# Side-chain changes in a minibinder for a Mammaliicoccus amidase-domain protein

Target sequence: MTSQNDYINYDMQKRTEPLLGVVIHNDASELNANEWREVLINAPEERYVQGIAHYYIDRNQQWQAIDTENIAWHTAHPIGNEQYIGYEVLESLSSTDEEFLLNEQETFRTIATDMIDYNLTPNRETVRLHLEFSETECPHRSLEIHTNWKTTVDGTPDEWIINEMKDYFIEQINQYMLN

Starting binder: RRRRPLTAADFIAFFNALAEFEKSLEENGIEDEDEADDLYDQFVRDFARAVVLEEDGDDDPDDVEAVLDDNDIFFRENKRNVRRAVRAFRAARQ

Computed backbone of the complex, before any changes:
Amino acid sequence: MTSQNDYINYDMQKRTEPLLGVVIHNDASELNANEWREVLINAPEERYVQGIAHYYIDRNQQWQAIDTENIAWHTAHPIGNEQYIGYEVLESLSSTDEEFLLNEQETFRTIATDMIDYNLTPNRETVRLHLEFSETECPHRSLEIHTNWKTTVDGTPDEWIINEMKDYFIEQINQYMLN
Amino acid sequence: RRRRPLTAADFIAFFNALAEFEKSLEENGIEDEDEADDLYDQFVRDFARAVVLEEDGDDDPDDVEAVLDDNDIFFRENKRNVRRAVRAFRAARQ
């Protein structure tokens, strides 16, 4: 795994409320971290308003687009944007299940590091889904693989599905925090 | 059939075109979300056709449908963004 901190060329404001946790996203694309960097690094403000997370992570690379001390516009919701770090698990449309699972594992590793640095404990309040904040299918691929909920057919997940998804993420992140 | 992924260049082109599309909705006073959905669906189809034309030199309907199908979630997420934009335009006129 290679890491790159080449931030976007846009001054995202510094967070003024305390950090509460992390939001795990799926990117709904076939792009890897370097390709997302190409799309976003010199994009106009109008593109960032449409959605941008702190991290873009696949099994081979990660790109940190925004300093975790700054907000990112990743949830279409002021609380999610202000108080949560956003992580995109990449290639959610194109990767095989095996490849996507590896992309997730690298994401959990990065989340664990940040949660340690911010003295946060993984639980259902600190590890959240995009769809908890706004109308979206995100994280569609993670839901399909780990809960068998297919957002394109089954619609908005029930609360018990959301909690099942979050419990999987929490369990995985905890594995990396114990070591 | 062959998968038709959107490239990084396609994404840049899409978001540039989407910004112009949203501006046109505002300028034309589109406040009805169902109308905006229909206009967006046509916009996406036109975009997919342009992608196929650039890659292949023709716009075979099967290839256009492949782009639409293979990137369906991406296009649907952006449809939700357009709906939000229309709601904001409508609210600003109140």
């Amino acid at each position: 795994m290679t890491s790159q901190n080449d931030y976007i060329n846009y001054d995202m404001q510094k967070r003024t409320e305390p950090l509460l946790g992390v939001v795990i996203h799926n990117d709904a694309s076939e792009l890897n971290a370097n390709e997302w960097r190409e799309v976003l690094i010199n994009a106009p403000e109008e593109r960032y308003v449409q959605g941008i997370a702190h991290y873009y992570i696949d099994r081979n690379q990660q790109w940190q687009a925004i300093d975790t001390e700054n907000i990112a516009w990743h949830t279409a919701h002021p609380i999610g944007n202000e108080q949560y770090i956003g992580y995109e698990v990449l290639e959610s449309l194109s990767s095989t299940d095996e490849e996507f699972l590896l992309n997730e594992q690298e994401t959990f590793r990065t989340i664990a590091t940040d949660m340690i640095d911010y003295n946060l404990t993984p639980n259902r309040e600190t590890v959240r889904l995009h769809l908890e904040f706004s109308e979206t299918e995100c994280p569609h691929r993670s839901l399909e693989i780990h809960t068998n909920w297919k957002t394109t057919v089954d619609g908005t997940p029930d609360e018990w599905i959301i909690n099942e998804m979050k419990d999987y993420f929490i369990e995985q992140i905890n594995q990396y925090m114990l070591n | 059939r062959r998968r038709r992924p959107l490239t990084a260049a396609d994404f840049i082109a899409f978001f540039n075109a989407l910004a112009e599309f949203e501006k046109s909705l505002e300028e034309n006073g589109i406040e009805d979300e169902d109308e905006a959905d229909d206009l967006y669906d046509q916009f996406v189809r036109d975009f997919a056709r342009a992608v196929v034309l650039e890659e292949d030199g023709d716009d075979d309907p099967d290839d256009v449908e492949a782009v639409l199908d293979d990137n369906d979630i991406f296009f649907r997420e952006n449809k939700r963004n357009v709906r939000r934009a229309v709601r904001a335009f409508r609210a600003a006129r109140q």

The target was an N-acetylmuramoyl-L-alanine amidase domain-containing protein from Mammaliicoccus, possibly just one domain of it. All structures and binding effects described here were computed, and none was measured.

The 94-residue binder met a site made of loops and helices. Its N-terminal loop lay against target Glu30, and helix 1 rested on target Ser29, Leu31, Trp36, Val39 and Arg47. Helix 3 set Ile73 against target Leu93, His140 and Thr152, and presented Arg76, Glu77, Arg80 and Arg84 to the acidic target loop from Glu135 to Glu137. Each variant was made from, and compared with, the best design so far, called the incumbent.

## 1. Phe74 to Tyr

Binder Phe74, in helix 3, only grazed target Ala28. With tyrosine there, predicted affinity was lower, and the starting design stayed the incumbent. The new ring kept the same marginal contact, while binder Phe11 lost its packing against target Val39. The hydroxyl may have been hard to accommodate without a hydrogen-bond partner.

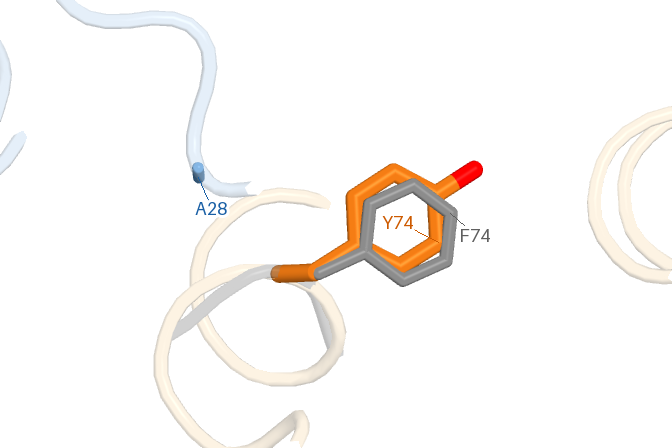
Phe74 to Tyr beside target Ala28, with the old side chain in gray, the new one in orange and the target in blue. These views use one predicted model apiece and draw its polar contacts as dashes; the text goes by what most predictions agree on, which may be fewer bonds.

## 2. Arg84 to Lys

Binder Arg84, in helix 3, lay against target Ala76 and hydrogen-bonded to the backbone of target Glu135. The lysine variant ranked worse. It lost both contacts and merely brushed target Val49, and binder Arg80 stopped packing against target Glu137. Since the charge was preserved, arginine's reach and guanidinium group probably mattered.

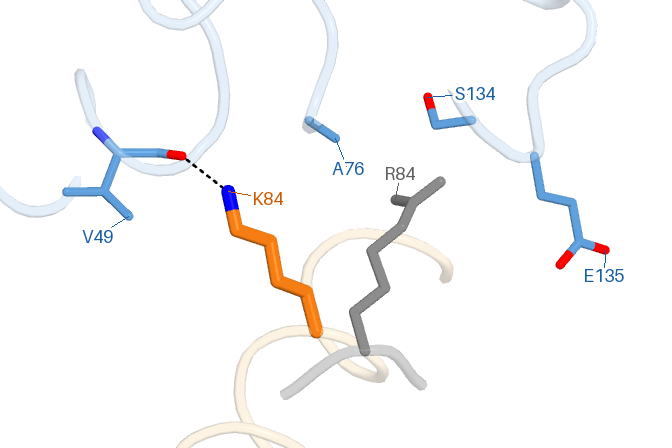
Arg84 to Lys, with target Val49, Ala76, Ser134 and Glu135.

## 3. Arg84 to Phe

An aromatic ring replaced the same arginine, which linked target Ala76 and Glu135. Predicted binding was reduced. Phenylalanine found no lasting contact: its side chain cannot donate the hydrogen bond, and its bulk apparently offered no substitute.

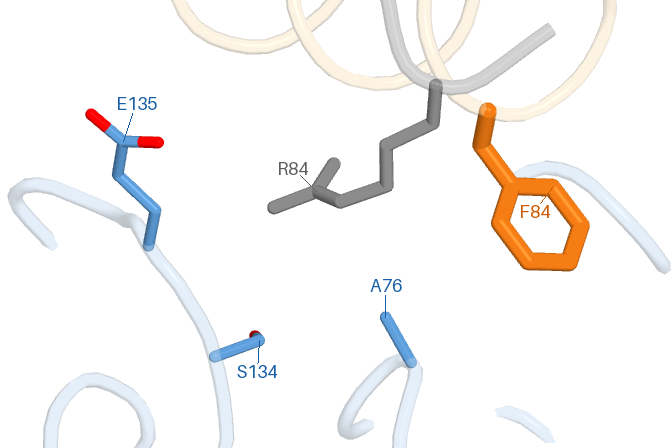
Arg84 to Phe, with target Ala76, Ser134 and Glu135.

## 4. Glu77 to Gln

Binder Glu77, in helix 3, rested on target Thr136 and hydrogen-bonded to it and to the backbone of target Glu137, despite that residue's like charge. The change was expected to hurt. Glutamine made neither bond and only skimmed target Ala28, Thr136, Glu137 and Cys138. Binder Ile73 traded target Leu93 for Ala28, and binder Arg80 lost its packing against target Glu137. These losses seemingly outweighed any relief from repulsion.

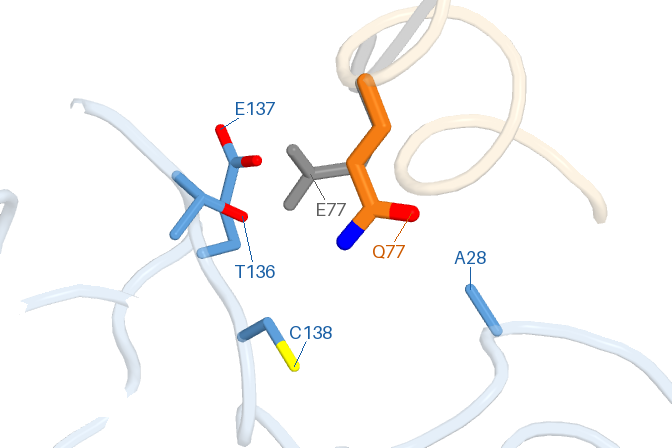
Glu77 to Gln, with target Ala28, Thr136, Glu137 and Cys138.

## 5. Ile12 to Glu

In helix 1, binder Ile12 sat against target Val39. Predicted affinity was far lower with glutamate. It held no stable contact, and binder Phe11 also came away from Val39. A carboxylate probably suited this nonpolar patch poorly, especially with target Glu38 nearby.

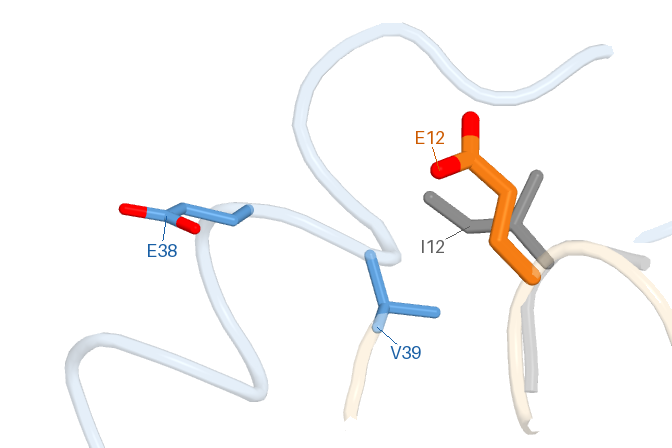
Ile12 to Glu, with target Glu38 and Val39.

## 6. Arg76 to Tyr

Binder Arg76, in helix 3, formed a salt bridge with target Glu137. The variant ranked far worse, leaving the starting design in place. It could not be positioned reliably on the target, so tyrosine's contacts were unknown. Loss of the charge pair was a plausible cause.

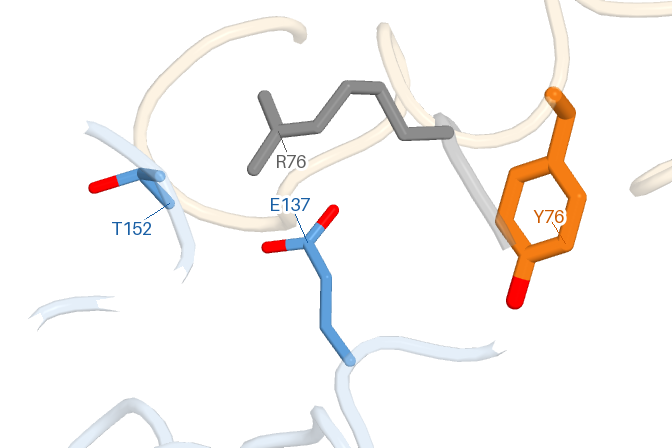
Arg76 to Tyr, with the variant laid onto the earlier design's pose beside target Glu137 and Thr152.

## 7. Phe11 to Val

Binder Phe11, in helix 1, spread across target Ser29, Leu31, Trp36 and Val39. Predicted binding was greatly improved, and this variant became the incumbent. Valine retained target Leu31 and Val39, while binder Ala8 gained packing against target Glu35. The smaller side chain may have let the helix settle more comfortably, even though it touched less of the target itself.

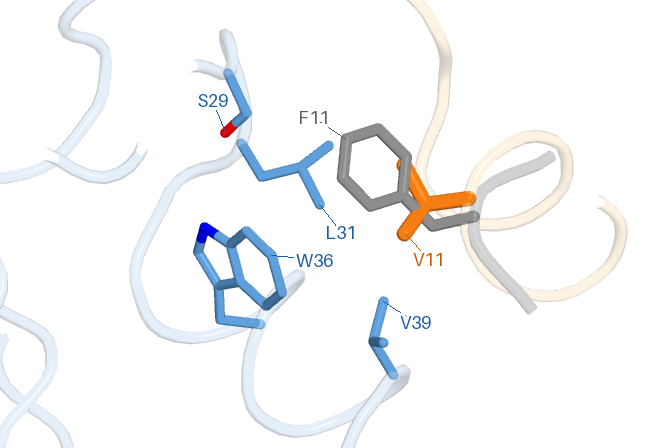
Phe11 to Val, with target Ser29, Leu31, Trp36 and Val39.

## 8. Arg93 to Ser

Binder Arg93, at the end of helix 3, had no persistent contact with the target. Serine left predicted binding essentially unchanged and was not kept. It found no partner either, suggesting that this charge lay too far away to matter.

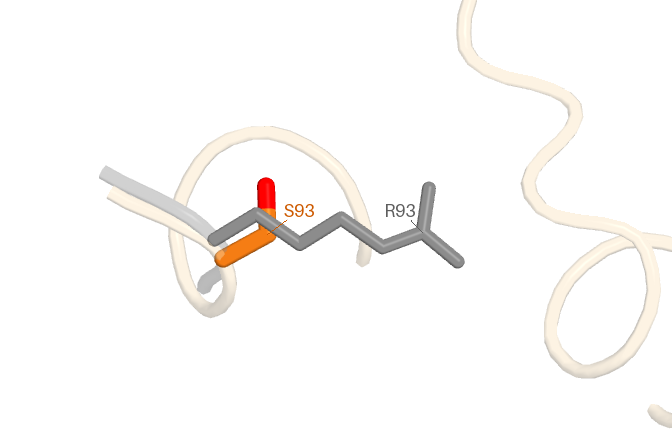
Arg93 to Ser, with no target residue close enough to draw.

## 9. Asn78 to Thr

Binder Asn78, in helix 3, lightly touched target Gln50. The variant ranked about the same, so the incumbent stood. Threonine also just reached Gln50. Binder Phe15 gained packing against that residue while binder Val11 lost target Leu31, shifts that may have offset each other.

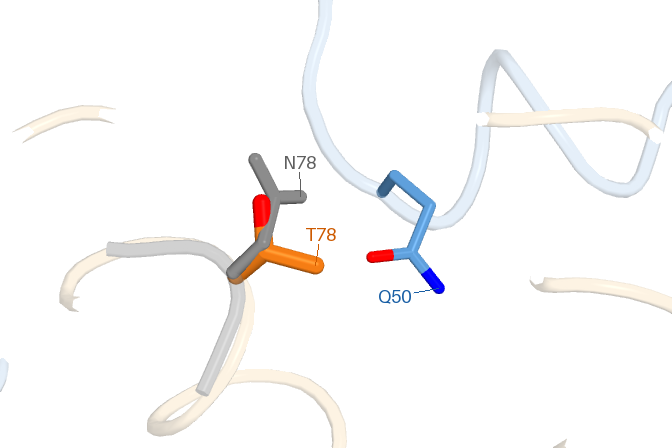
Asn78 to Thr beside target Gln50.

## 10. Pro5 to Phe

Binder Pro5, in the N-terminal loop, leaned on target Glu30. Predicted affinity was higher with phenylalanine, which was carried forward alongside Val11. The ring kept Glu30 and extended to target Leu93 and Ser94, probably burying loop surface that proline could not reach.

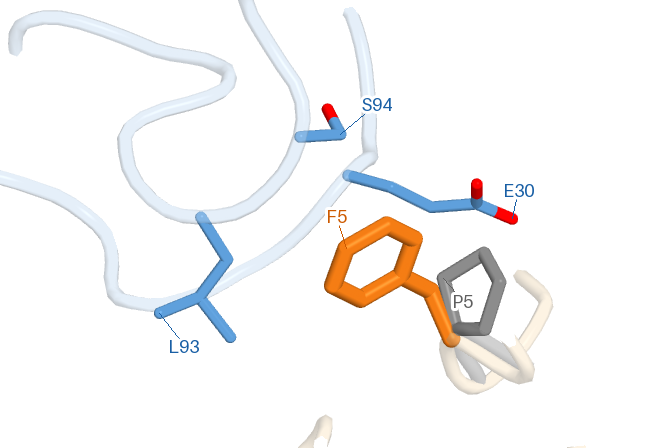
Pro5 to Phe, with target Glu30, Leu93 and Ser94.

## 11. Leu6 to Lys

The neighbouring binder residue, Leu6, made only glancing contact with target Glu30 and Leu31. Lysine was expected to hurt and was dropped. It lay against Glu30, and binder Ala8 gained target Glu38, but binder Phe5 lost its packing with target Glu30, Leu93 and Ser94. Attraction between lysine and Glu30 may have rearranged the loop at the ring's expense.

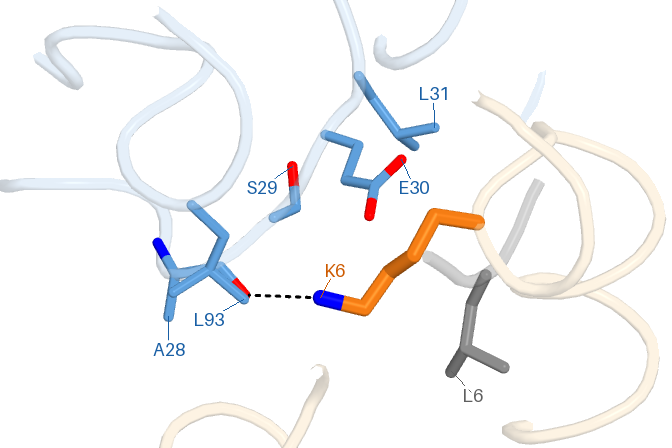
Leu6 to Lys, with target Ala28, Ser29, Glu30, Leu31 and Leu93.

## 12. Asp62 to Glu

Binder Asp62, early in helix 3, did not engage the target. Predicted affinity stayed about level, and aspartate was retained. Glutamate made no stable contact either, as might be expected of a conservative change outside the interface.

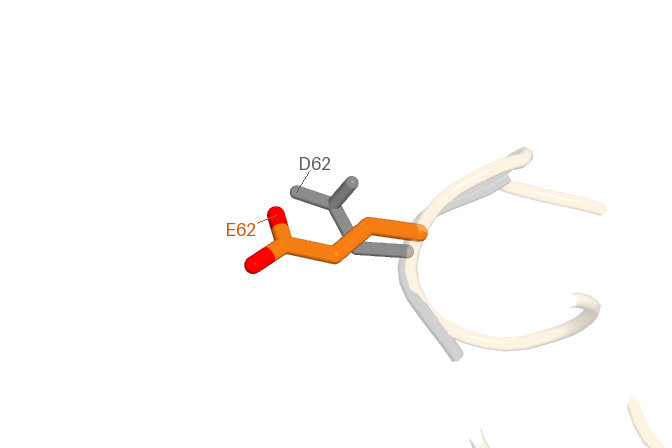
Asp62 to Glu, with no target residue near enough to show.

## 13. Ala85 to Tyr

Although next to Arg84 in helix 3, binder Ala85 had no regular partner on the target. The variant ranked alongside the incumbent without replacing it. Even the much larger tyrosine gained no lasting contact, so it presumably pointed away from the site.

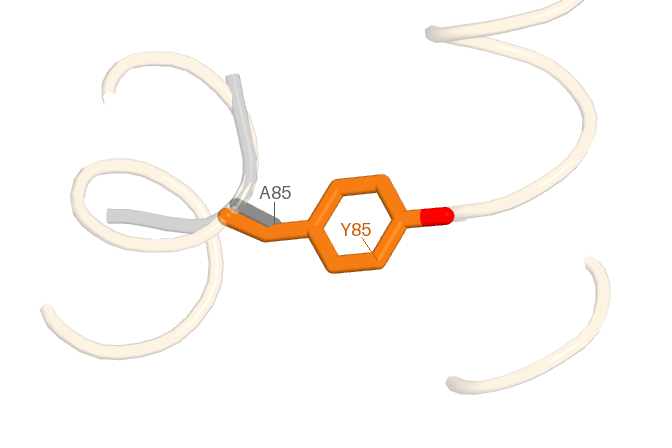
Ala85 to Tyr, with no target residue within drawing distance.

## 14. Arg93 to Ser

This change recurred, now in the incumbent carrying Phe5, where binder Arg93 still lay clear of the target. Predicted binding was again about unchanged, and arginine stayed. Serine remained out of contact, consistent with a position that contributed little in either background.

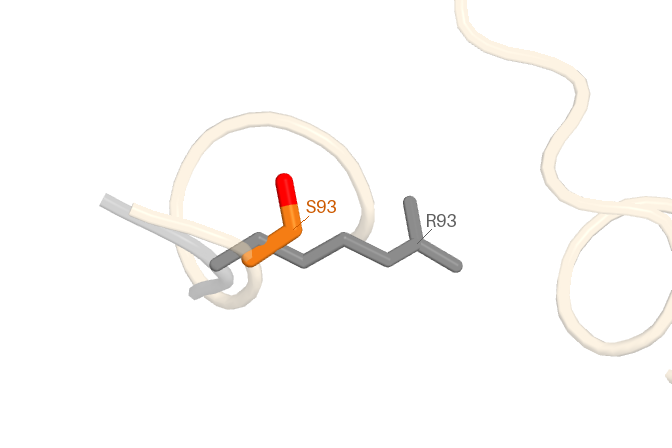
Arg93 to Ser, with no target residue close enough to appear.

## 15. Arg84 to Asn

A short, neutral amide replaced the binder arginine that reached target Ala76 and the Glu135 backbone. Predicted affinity was lower, and the incumbent held. Asparagine can donate hydrogen bonds but made no sustained contact. Together with the lysine and phenylalanine variants, this suggested that the position needed both arginine's length and its hydrogen-bonding tip.

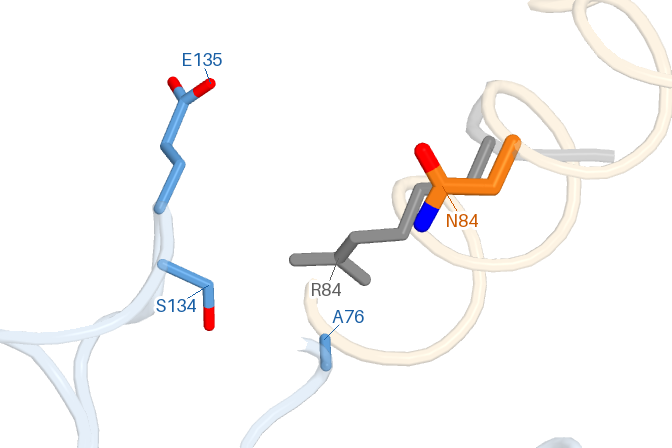
Arg84 to Asn, with target Ala76, Ser134 and Glu135.

## 16. Ala9 to Glu

Binder Ala9, in helix 1, had no consistent target contact. The change was expected neither to help nor to hurt, and was not adopted. Glutamate also stayed free of the target, which may explain why it was tolerated here but not at position 12. Binder Arg76 lost its packing against target Thr152, a distant shift that the local contacts did not explain.

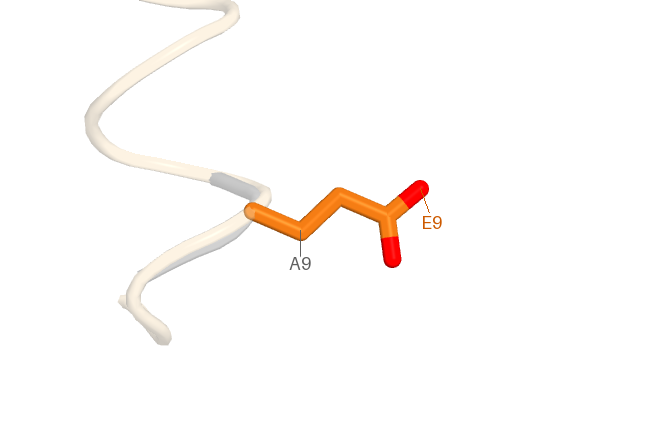
Ala9 to Glu, with no target residue near enough to draw.

## The resulting design and what the target favored

Final binder: RRRRFLTAADVIAFFNALAEFEKSLEENGIEDEDEADDLYDQFVRDFARAVVLEEDGDDDPDDVEAVLDDNDIFFRENKRNVRRAVRAFRAARQ

The best design combined Phe11 to Val with Pro5 to Phe. It ranked far better than the start, and its interface was predicted with confidence.

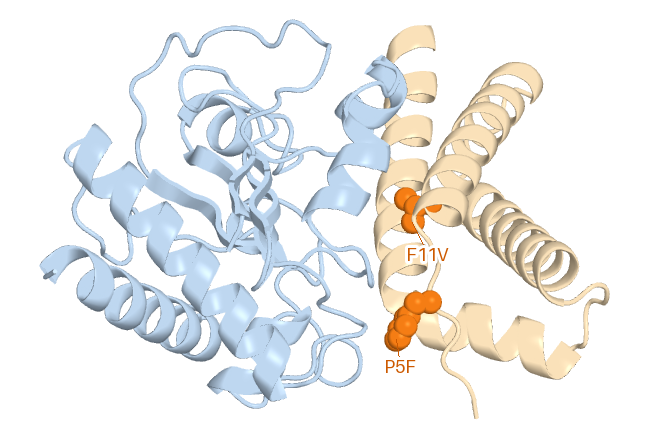
The whole final complex, with the target in pale blue, the binder in pale orange and the changed side chains, Phe5 and Val11, as orange spheres.

Near the binder's N-terminus, the predictions favored nonpolar side chains sized to their surroundings. Position 5 benefited from an aromatic ring spanning target Glu30, Leu93 and Ser94, whereas position 11 did better with a compact valine against target Leu31 and Val39. Binder Ile12 added nonpolar packing against Val39. Binder Ala8 met target Leu31 and Glu35, and binder Phe15 met target Arg47, though neither position was varied.

Along helix 3, the predictions favored the existing polar network: binder Arg76 paired with target Glu137, binder Glu77 hydrogen-bonded to target Thr136 and the Glu137 backbone, and binder Arg84 reached the backbone of target Glu135. Also present, but untested, were binder Ile73's nonpolar packing, binder Arg80's salt bridge to target Glu137 and binder Asn81's hydrogen bond to the backbone of target Gln50.

The predictions argued against an acid at binder position 12, lysine at 6, tyrosine at 74 or 76, glutamine at 77, and every replacement tried for Arg84, even one that kept its charge. The changes tried at positions 9, 62, 78, 85 and 93 made little predicted difference.